Side-chain swaps in a minibinder against 2-hydroxy-3-oxopropionate reductase

The starting design is a helical minibinder of 79 residues, resting mainly through its third and fourth helices on 2-hydroxy-3-oxopropionate reductase from Moorella humiferrea. Every complex here is a model, and every binding outcome is a prediction drawn from it, not a measurement.

Target sequence, possibly one domain of the enzyme: MKFGFIGLGKMGGGLARNLIRSGYEVKLYDLNPAAIEASLKVGGKKADSAAEAASDVDALFTSLPLPQDLKNLLLGENGLYNVMKVGSTLIDVSTIVTLPRFVGHRVKSV

Starting binder: SLNFTIEDLKKGPSPERLEEMFEQIKAYAAKSKNPDLIYVVKNADIQYKQLPPEERNKFLEAFLPAVYGPVMDDIEANQ

Backbone model:
Amino acid sequence: MKFGFIGLGKMGGGLARNLIRSGYEVKLYDLNPAAIEASLKVGGKKADSAAEAASDVDALFTSLPLPQDLKNLLLGENGLYNVMKVGSTLIDVSTIVTLPRFVGHRVKSV
Amino acid sequence: SLNFTIEDLKKGPSPERLEEMFEQIKAYAAKSKNPDLIYVVKNADIQYKQLPPEERNKFLEAFLPAVYGPVMDDIEANQ
């Protein structure tokens, strides 16, 4: 099983490192390149873009600061829903003040 | 306090076994003093329940390996 992980702050970084230590392939992307360093050190793979992190994966994890960041990332002509392969799943673990309306998004076939 | 390991998850458990594993994770998280763990697991349950039934097993196959380590760390920290 191959994973993409976008957002490697406190929560996302912890989950990603546990996947890597468990022997899974994990592609890592964050707008801040320093955020992925700890996960690279334990065997994660660097992605140069969100699209690369989301390409050819079975699951994509997102851990983003704001609900609108998730919308912007996934939707639109160049959004990640158009990049993710058919049958893959999205798991959003973003931190929030309240439960976000975007929890439970799934990827459908193109 | 979990009756499974990361190796059990890697074996591709049955849908029924994945659900049992998720119930154990939810039961532990509900008693945890770690608010991040409570939050992550509660939000995962909401996402799971919003999925069509045919997509739920794929969700668990991805989520359970990611949360297994944090759950075990929390168990060890509180023993």

Helix 4 lays Phe59, Ala62, Phe63 and Ala66 against a hydrophobic surface formed by the target's Phe3, Leu19, Phe61 and Ile91. Helix 3 meets the target's Met11, Asp92, Thr95 and Val103, while helix 1 reaches its Ser22 and Tyr24. Each mutant is made from the incumbent, the best design so far, and compared with it.

Mutant 1. Binder Lys10 hydrogen-bonds to the backbone of target Ser22 and lies against target Tyr24, while binder Asp36 touches target Met11. What do Lys10Leu and Asp36Glu do together? Result: The pair is computed to be strongly unfavorable. No reliable placement emerges. Leucine cannot donate a side-chain hydrogen bond, which may matter, but the swaps are not separated.

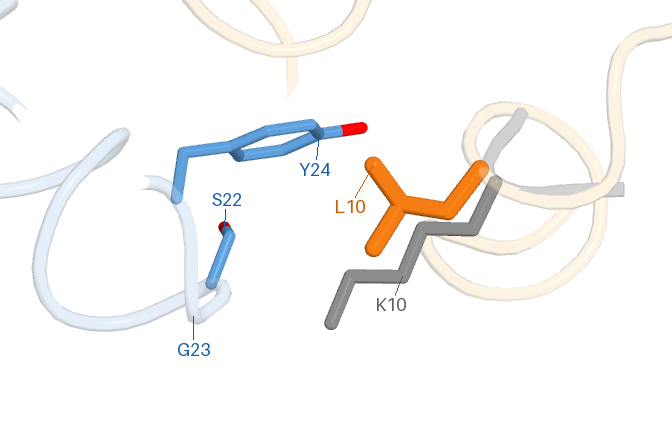
Lys10Leu overlaid on the incumbent's pose near Ser22 and Tyr24, with the old side chain gray, the new one orange and target residues blue. Throughout, dashed lines are the polar contacts of just the one model drawn; the description keeps to bonds found in a majority of the models.

Mutant 2. Binder Ile6 rests on target Ser22, and binder Tyr39 on target Thr95. How do Ile6Leu and Tyr39Asn fare? Result: Predicted binding is essentially unchanged, and the incumbent stays. Both new residues keep the old partners, suggesting that the Thr95 contact needs no aromatic ring.

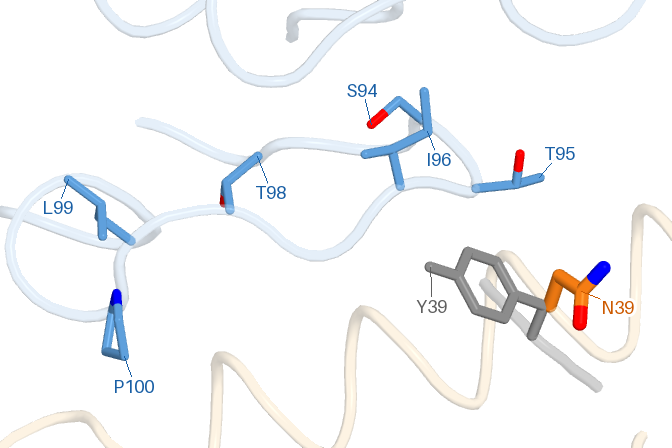
Tyr39Asn near target Ser94, Thr95 and Ile96.

Mutant 3. What if Ile6Val and Lys10Met change both helix 1 residues that meet target Ser22? Result: The mutant is predicted to bind much more weakly. Val6 still touches Ser22 and Met10 still touches target Tyr24, but the hydrogen bond is gone. Losing lysine's amino group is a plausible cause, though the shorter valine may contribute.

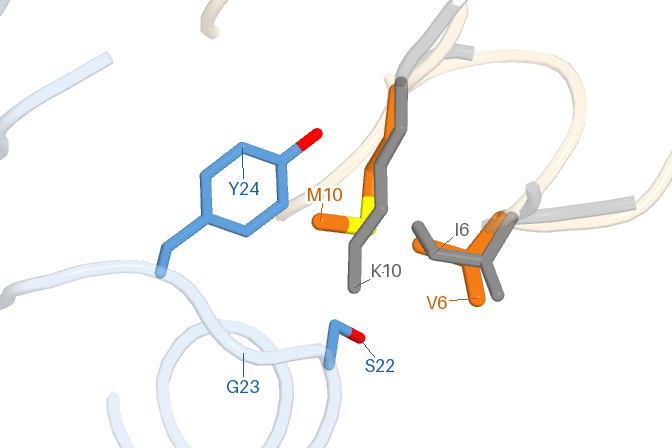
Lys10Met and Ile6Val beside target Ser22, Gly23 and Tyr24.

Mutant 4. Binder Asn43 has no consistent partner, and binder Ala62 sits against target Phe3. What follows from Asn43Ala with Ala62Leu? Result: These swaps are predicted to destabilize the complex greatly. Ala43 only grazes the target, while Leu62 adds the target's Ala59 and Thr89 to its contacts. The extra bulk may disturb how helix 4 sits, although either swap could be responsible.

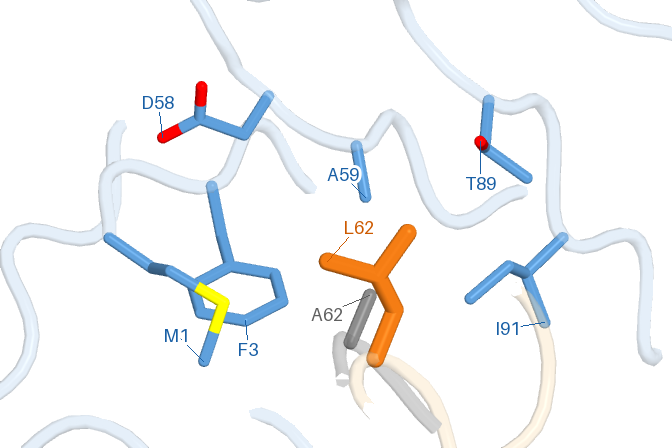
Ala62Leu among target Phe3, Ala59 and Thr89.

Mutant 5. What does Ala62Met alone do at that same contact with target Phe3? Result: The swap is computed to be unfavorable. Methionine keeps Phe3 and also reaches the target's Met1, Asp58, Ala59 and Ile91. Touching more need not mean fitting better: a small side chain probably lets the helix settle against these strands.

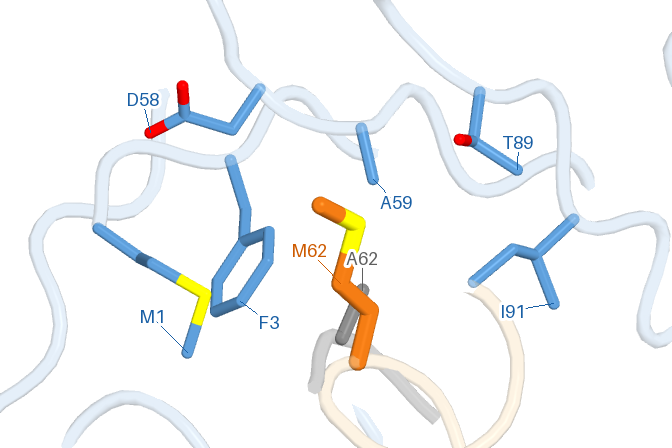
Ala62Met among target Met1, Phe3, Ala59 and Ile91.

Mutant 6. Binder Gln47 hydrogen-bonds to the backbone of target Asp92 and touches target Val103. Binder Ala66 nestles against the target's Leu19 and Phe61, and Gly69 brushes its Asn18. What happens with Gln47Leu, Ala66Val and Gly69Glu? Result: Far weaker binding is predicted, and the model cannot place the binder with confidence. A lost amide or crowding along helix 4 could each explain this.

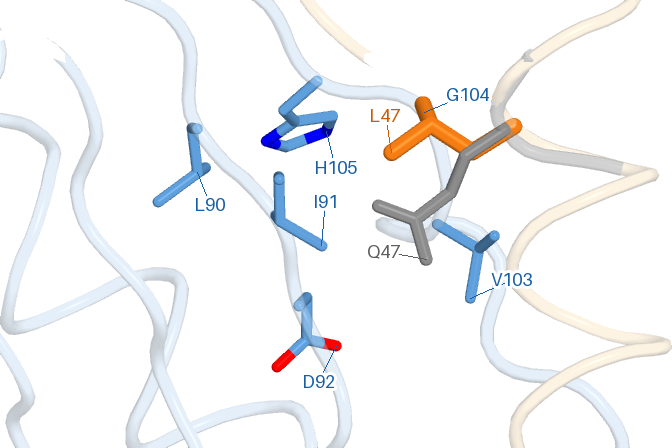
Gln47Leu overlaid on the incumbent's pose near target Asp92 and Val103.

Mutant 7. Binder Pro65 lies against target Tyr24. What is the effect of Pro65Asp? Result: It is predicted to destabilize the complex. Asp65 hydrogen-bonds to Tyr24 and has a backbone hydrogen bond with target Asn18, but binder Ile6 and Ala62 lose their contacts. Taking a carboxylate out of water in this largely nonpolar spot may cost more than the bonds repay.

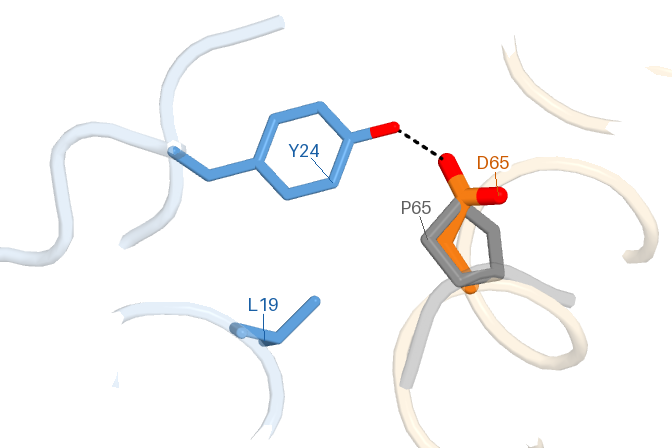
Pro65Asp beside target Leu19 and Tyr24.

Mutant 8. Binder Tyr39 meets target Thr95, and binder Ala62 meets target Phe3. How about Tyr39Lys with Ala62Trp? Result: This mutant is predicted to bind more weakly. Lys39 keeps Thr95, and Trp62 spreads over the target's Met1, Phe3, Ala59 and Ile91, while binder Lys10 comes off target Tyr24. This fits a preference for a small residue at 62, without isolating it.

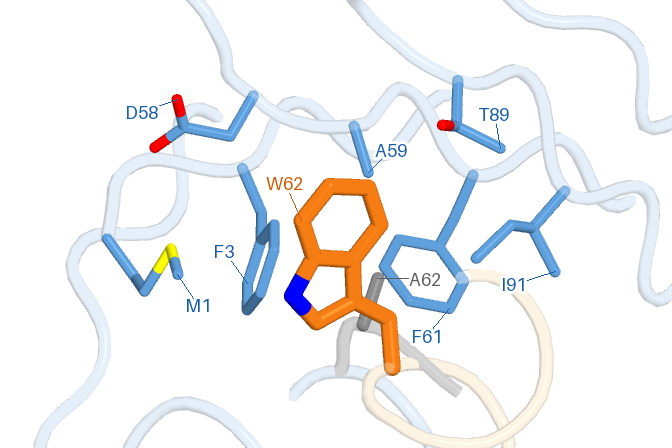
Ala62Trp among target Met1, Phe3, Ala59 and Ile91.

Mutant 9. Binder Lys42 has no regular target contact, while binder Glu55 forms a salt bridge with target Arg106. Where do Lys42Arg and Glu55Arg lead? Result: The pair is computed to be favorable, and this mutant becomes the incumbent. Arg42 still has no lasting partner, Arg55 rests on target His105, and binder Asn43 gains a hydrogen bond to the backbone of target Ser94. The salt bridge appears dispensable, but the contacts do not clearly explain the gain.

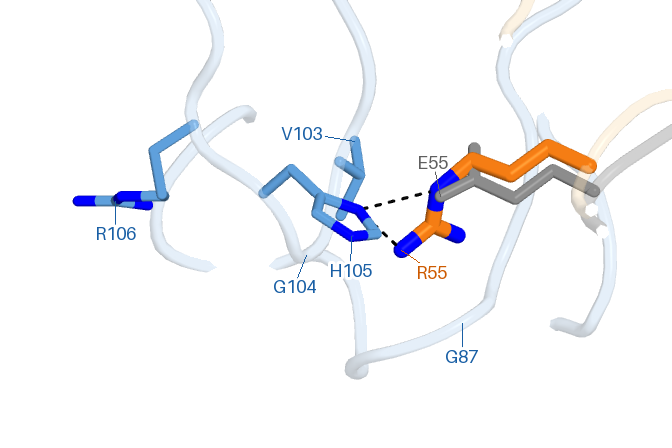
Glu55Arg near target His105 and Arg106.

Mutant 10. Binder Glu61 only skims target Met1. What does Glu61Asp change? Result: The swap is computed to be about neutral and is not kept. Asp61 settles against Met1, while binder Asp36 loses a salt bridge with the target's Lys10. Either acid seems to suit this peripheral position.

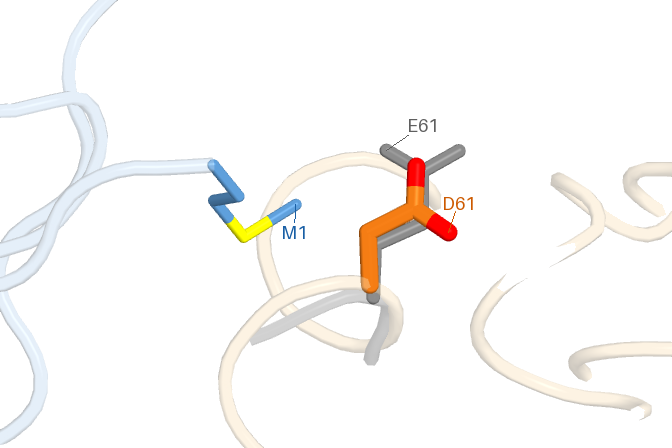
Glu61Asp beside target Met1.

Mutant 11. Binder Gln47 bonds to the backbone of target Asp92, loop residue Leu51 has no stable contact, and Arg55 touches target His105. What comes of Gln47Pro, Leu51Trp and Arg55Thr? Result: A large destabilization of the complex is predicted, with no trustworthy pose. Proline removes the amide and may distort helix 3, though the other swaps cannot be cleared.

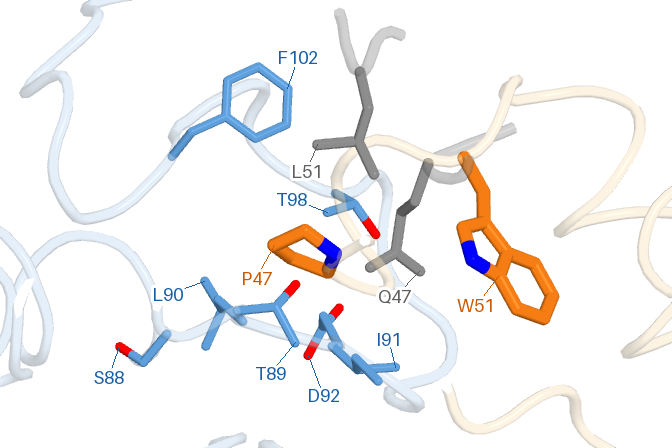
Gln47Pro and Leu51Trp overlaid on the incumbent's pose near target Ile91, Asp92 and Phe102.

Mutant 12. Binder Gly69, in helix 4, makes only glancing contact with target Asn18. How does Gly69Pro fare? Result: The mutant is predicted to bind more tightly and takes over as incumbent. Pro69 has no steady contact here, but the binder shifts: its Val40, Lys58 and Ala62 gain contacts with the target's Val93, Asp58 and Phe3, respectively, while Asn43 loses its hydrogen bond. Proline probably acts indirectly, by constraining or bending the backbone.

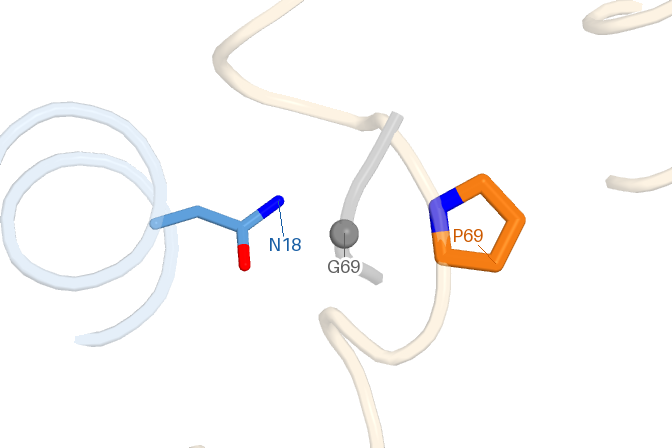
Gly69Pro near target Asn18.

Mutant 13. Binder Leu37 and Tyr39 lightly touch the target's Met11 and Thr95, respectively. What do Leu37Lys and Tyr39Phe bring? Result: The combination is computed to be highly unfavorable, leaving no dependable pose. Such faint contacts do not explain this. Since position 39 tolerates asparagine, a charge at 37 upsetting the binder's own packing is one possibility.

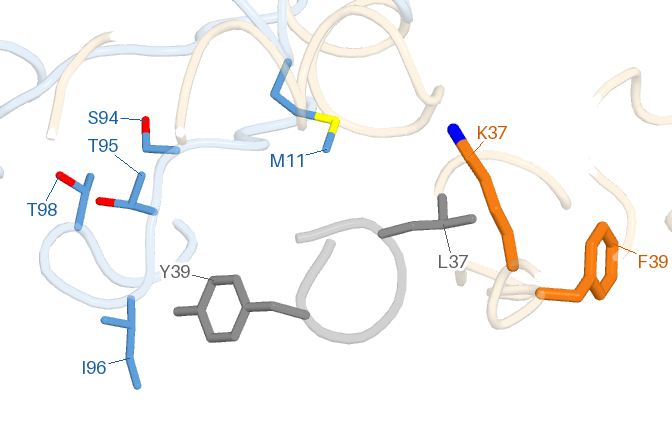
Leu37Lys and Tyr39Phe overlaid on the incumbent's pose near target Met11 and Thr95.

Mutant 14. Binder Ala62 touches target Phe3, and binder Phe63 lies on target Ile91. What is the outcome of Ala62Val with Phe63Arg? Result: Binding is predicted to be far weaker, and the binder finds no convincing placement. Arginine would bring charge onto a hydrophobic strand and valine would enlarge position 62, so both are suspects.

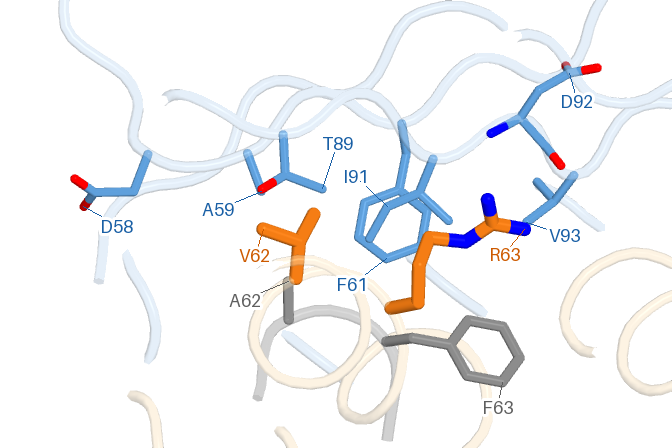
Ala62Val and Phe63Arg overlaid on the incumbent's pose near target Phe61, Ile91 and Val93.

Mutant 15. Binder Pro65 touches the target's Leu19 and Tyr24 and has a backbone hydrogen bond with its Asn18. Binder Val67 grazes the target's Leu15 and Asn18, and Pro70 has no persistent partner. What about Pro65Leu, Val67Ile and Pro70Thr? Result: Together they are predicted to stabilize the complex, giving a new incumbent. Leu65 leans on Tyr24, Ile67 brushes Leu15, and Thr70 hydrogen-bonds to Asn18. Nonpolar packing, the new bond and a more regular helix could all help, so no swap gets sole credit.

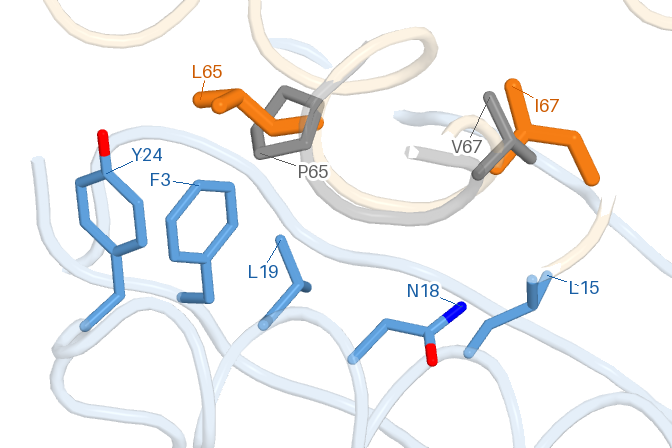
Pro65Leu and Val67Ile near target Leu15, Asn18 and Tyr24.

Mutant 16. Binder Asp36 now touches the target's Met11 and Thr95. What does Asp36Ala do? Result: Predicted binding stays about level, so aspartate remains. Alanine keeps only Thr95, suggesting that neither the charge nor the Met11 contact contributes much here.

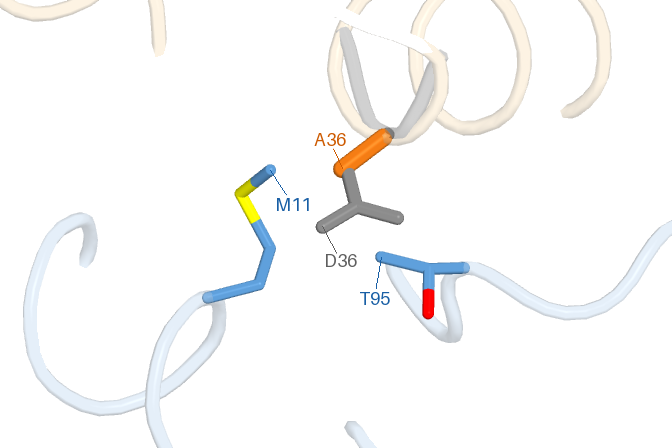
Asp36Ala near target Met11 and Thr95.

Mutant 17. Binder Lys10 and Gln47 hydrogen-bond to the target backbone at Ser22 and Asp92, respectively, and binder Leu37 skims target Met11. How do Lys10Met, Leu37Tyr and Gln47Ile perform? Result: The set is computed to be unfavorable. Met10 rests on target Tyr24, Tyr37 still just skims Met11, and Ile47 meets target Val103. Both hydrogen bonds vanish, a likely cause, though the individual effects are unknown.

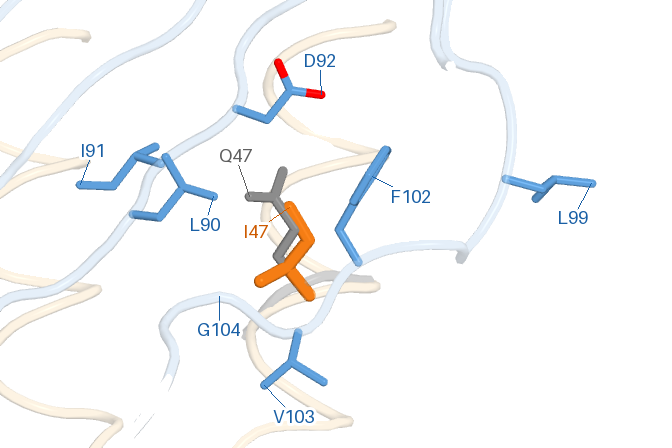
Gln47Ile near target Asp92, Leu99 and Val103.

The best design overall is mutant 15, carrying Lys42Arg, Glu55Arg, Pro65Leu, Val67Ile, Gly69Pro and Pro70Thr. Its modeled interface is confident, and it is predicted to bind much more tightly than the start.

Final binder: SLNFTIEDLKKGPSPERLEEMFEQIKAYAAKSKNPDLIYVVRNADIQYKQLPPERRNKFLEAFLLAIYPTVMDDIEANQ

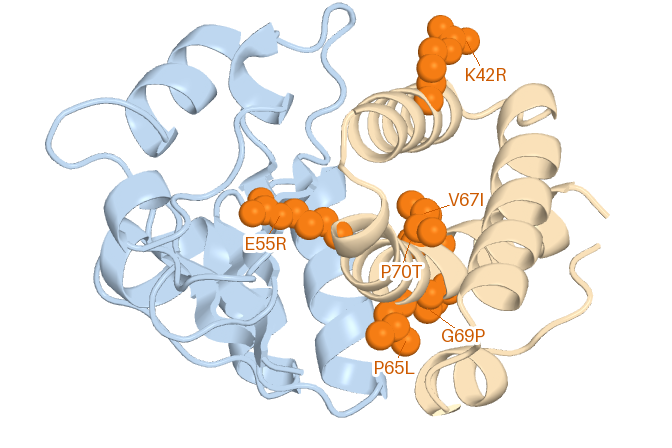
The final complex, with the target pale blue, the binder pale orange and side chains that differ from the start as orange spheres.

What does this target want from a binder? The predictions favor a hydrophobic face on helix 4: Phe59 and Phe63 over the target's Ile91, small Ala62 and Ala66 against its Phe61, and a nonpolar residue such as Leu65 on its Tyr24. Proline is favored at binder position 69, beside a Thr70 that hydrogen-bonds to target Asn18.

Around this face, the predictions favor keeping Lys10 and Gln47, which hydrogen-bond to the target backbone at Ser22 and Asp92, although neither is tested alone. In the final model, binder Asn43 and Lys58 also bond to the target backbone, at Ile96 and Gly87, while Val40 and Ile46 cover its Val93 and Leu99. Binder positions 36 and 61 tolerate some change. The predictions argue against bulk at 62 and aspartate at 65 and, less directly, against charge at 63 or nonpolar replacements at 10 and 47.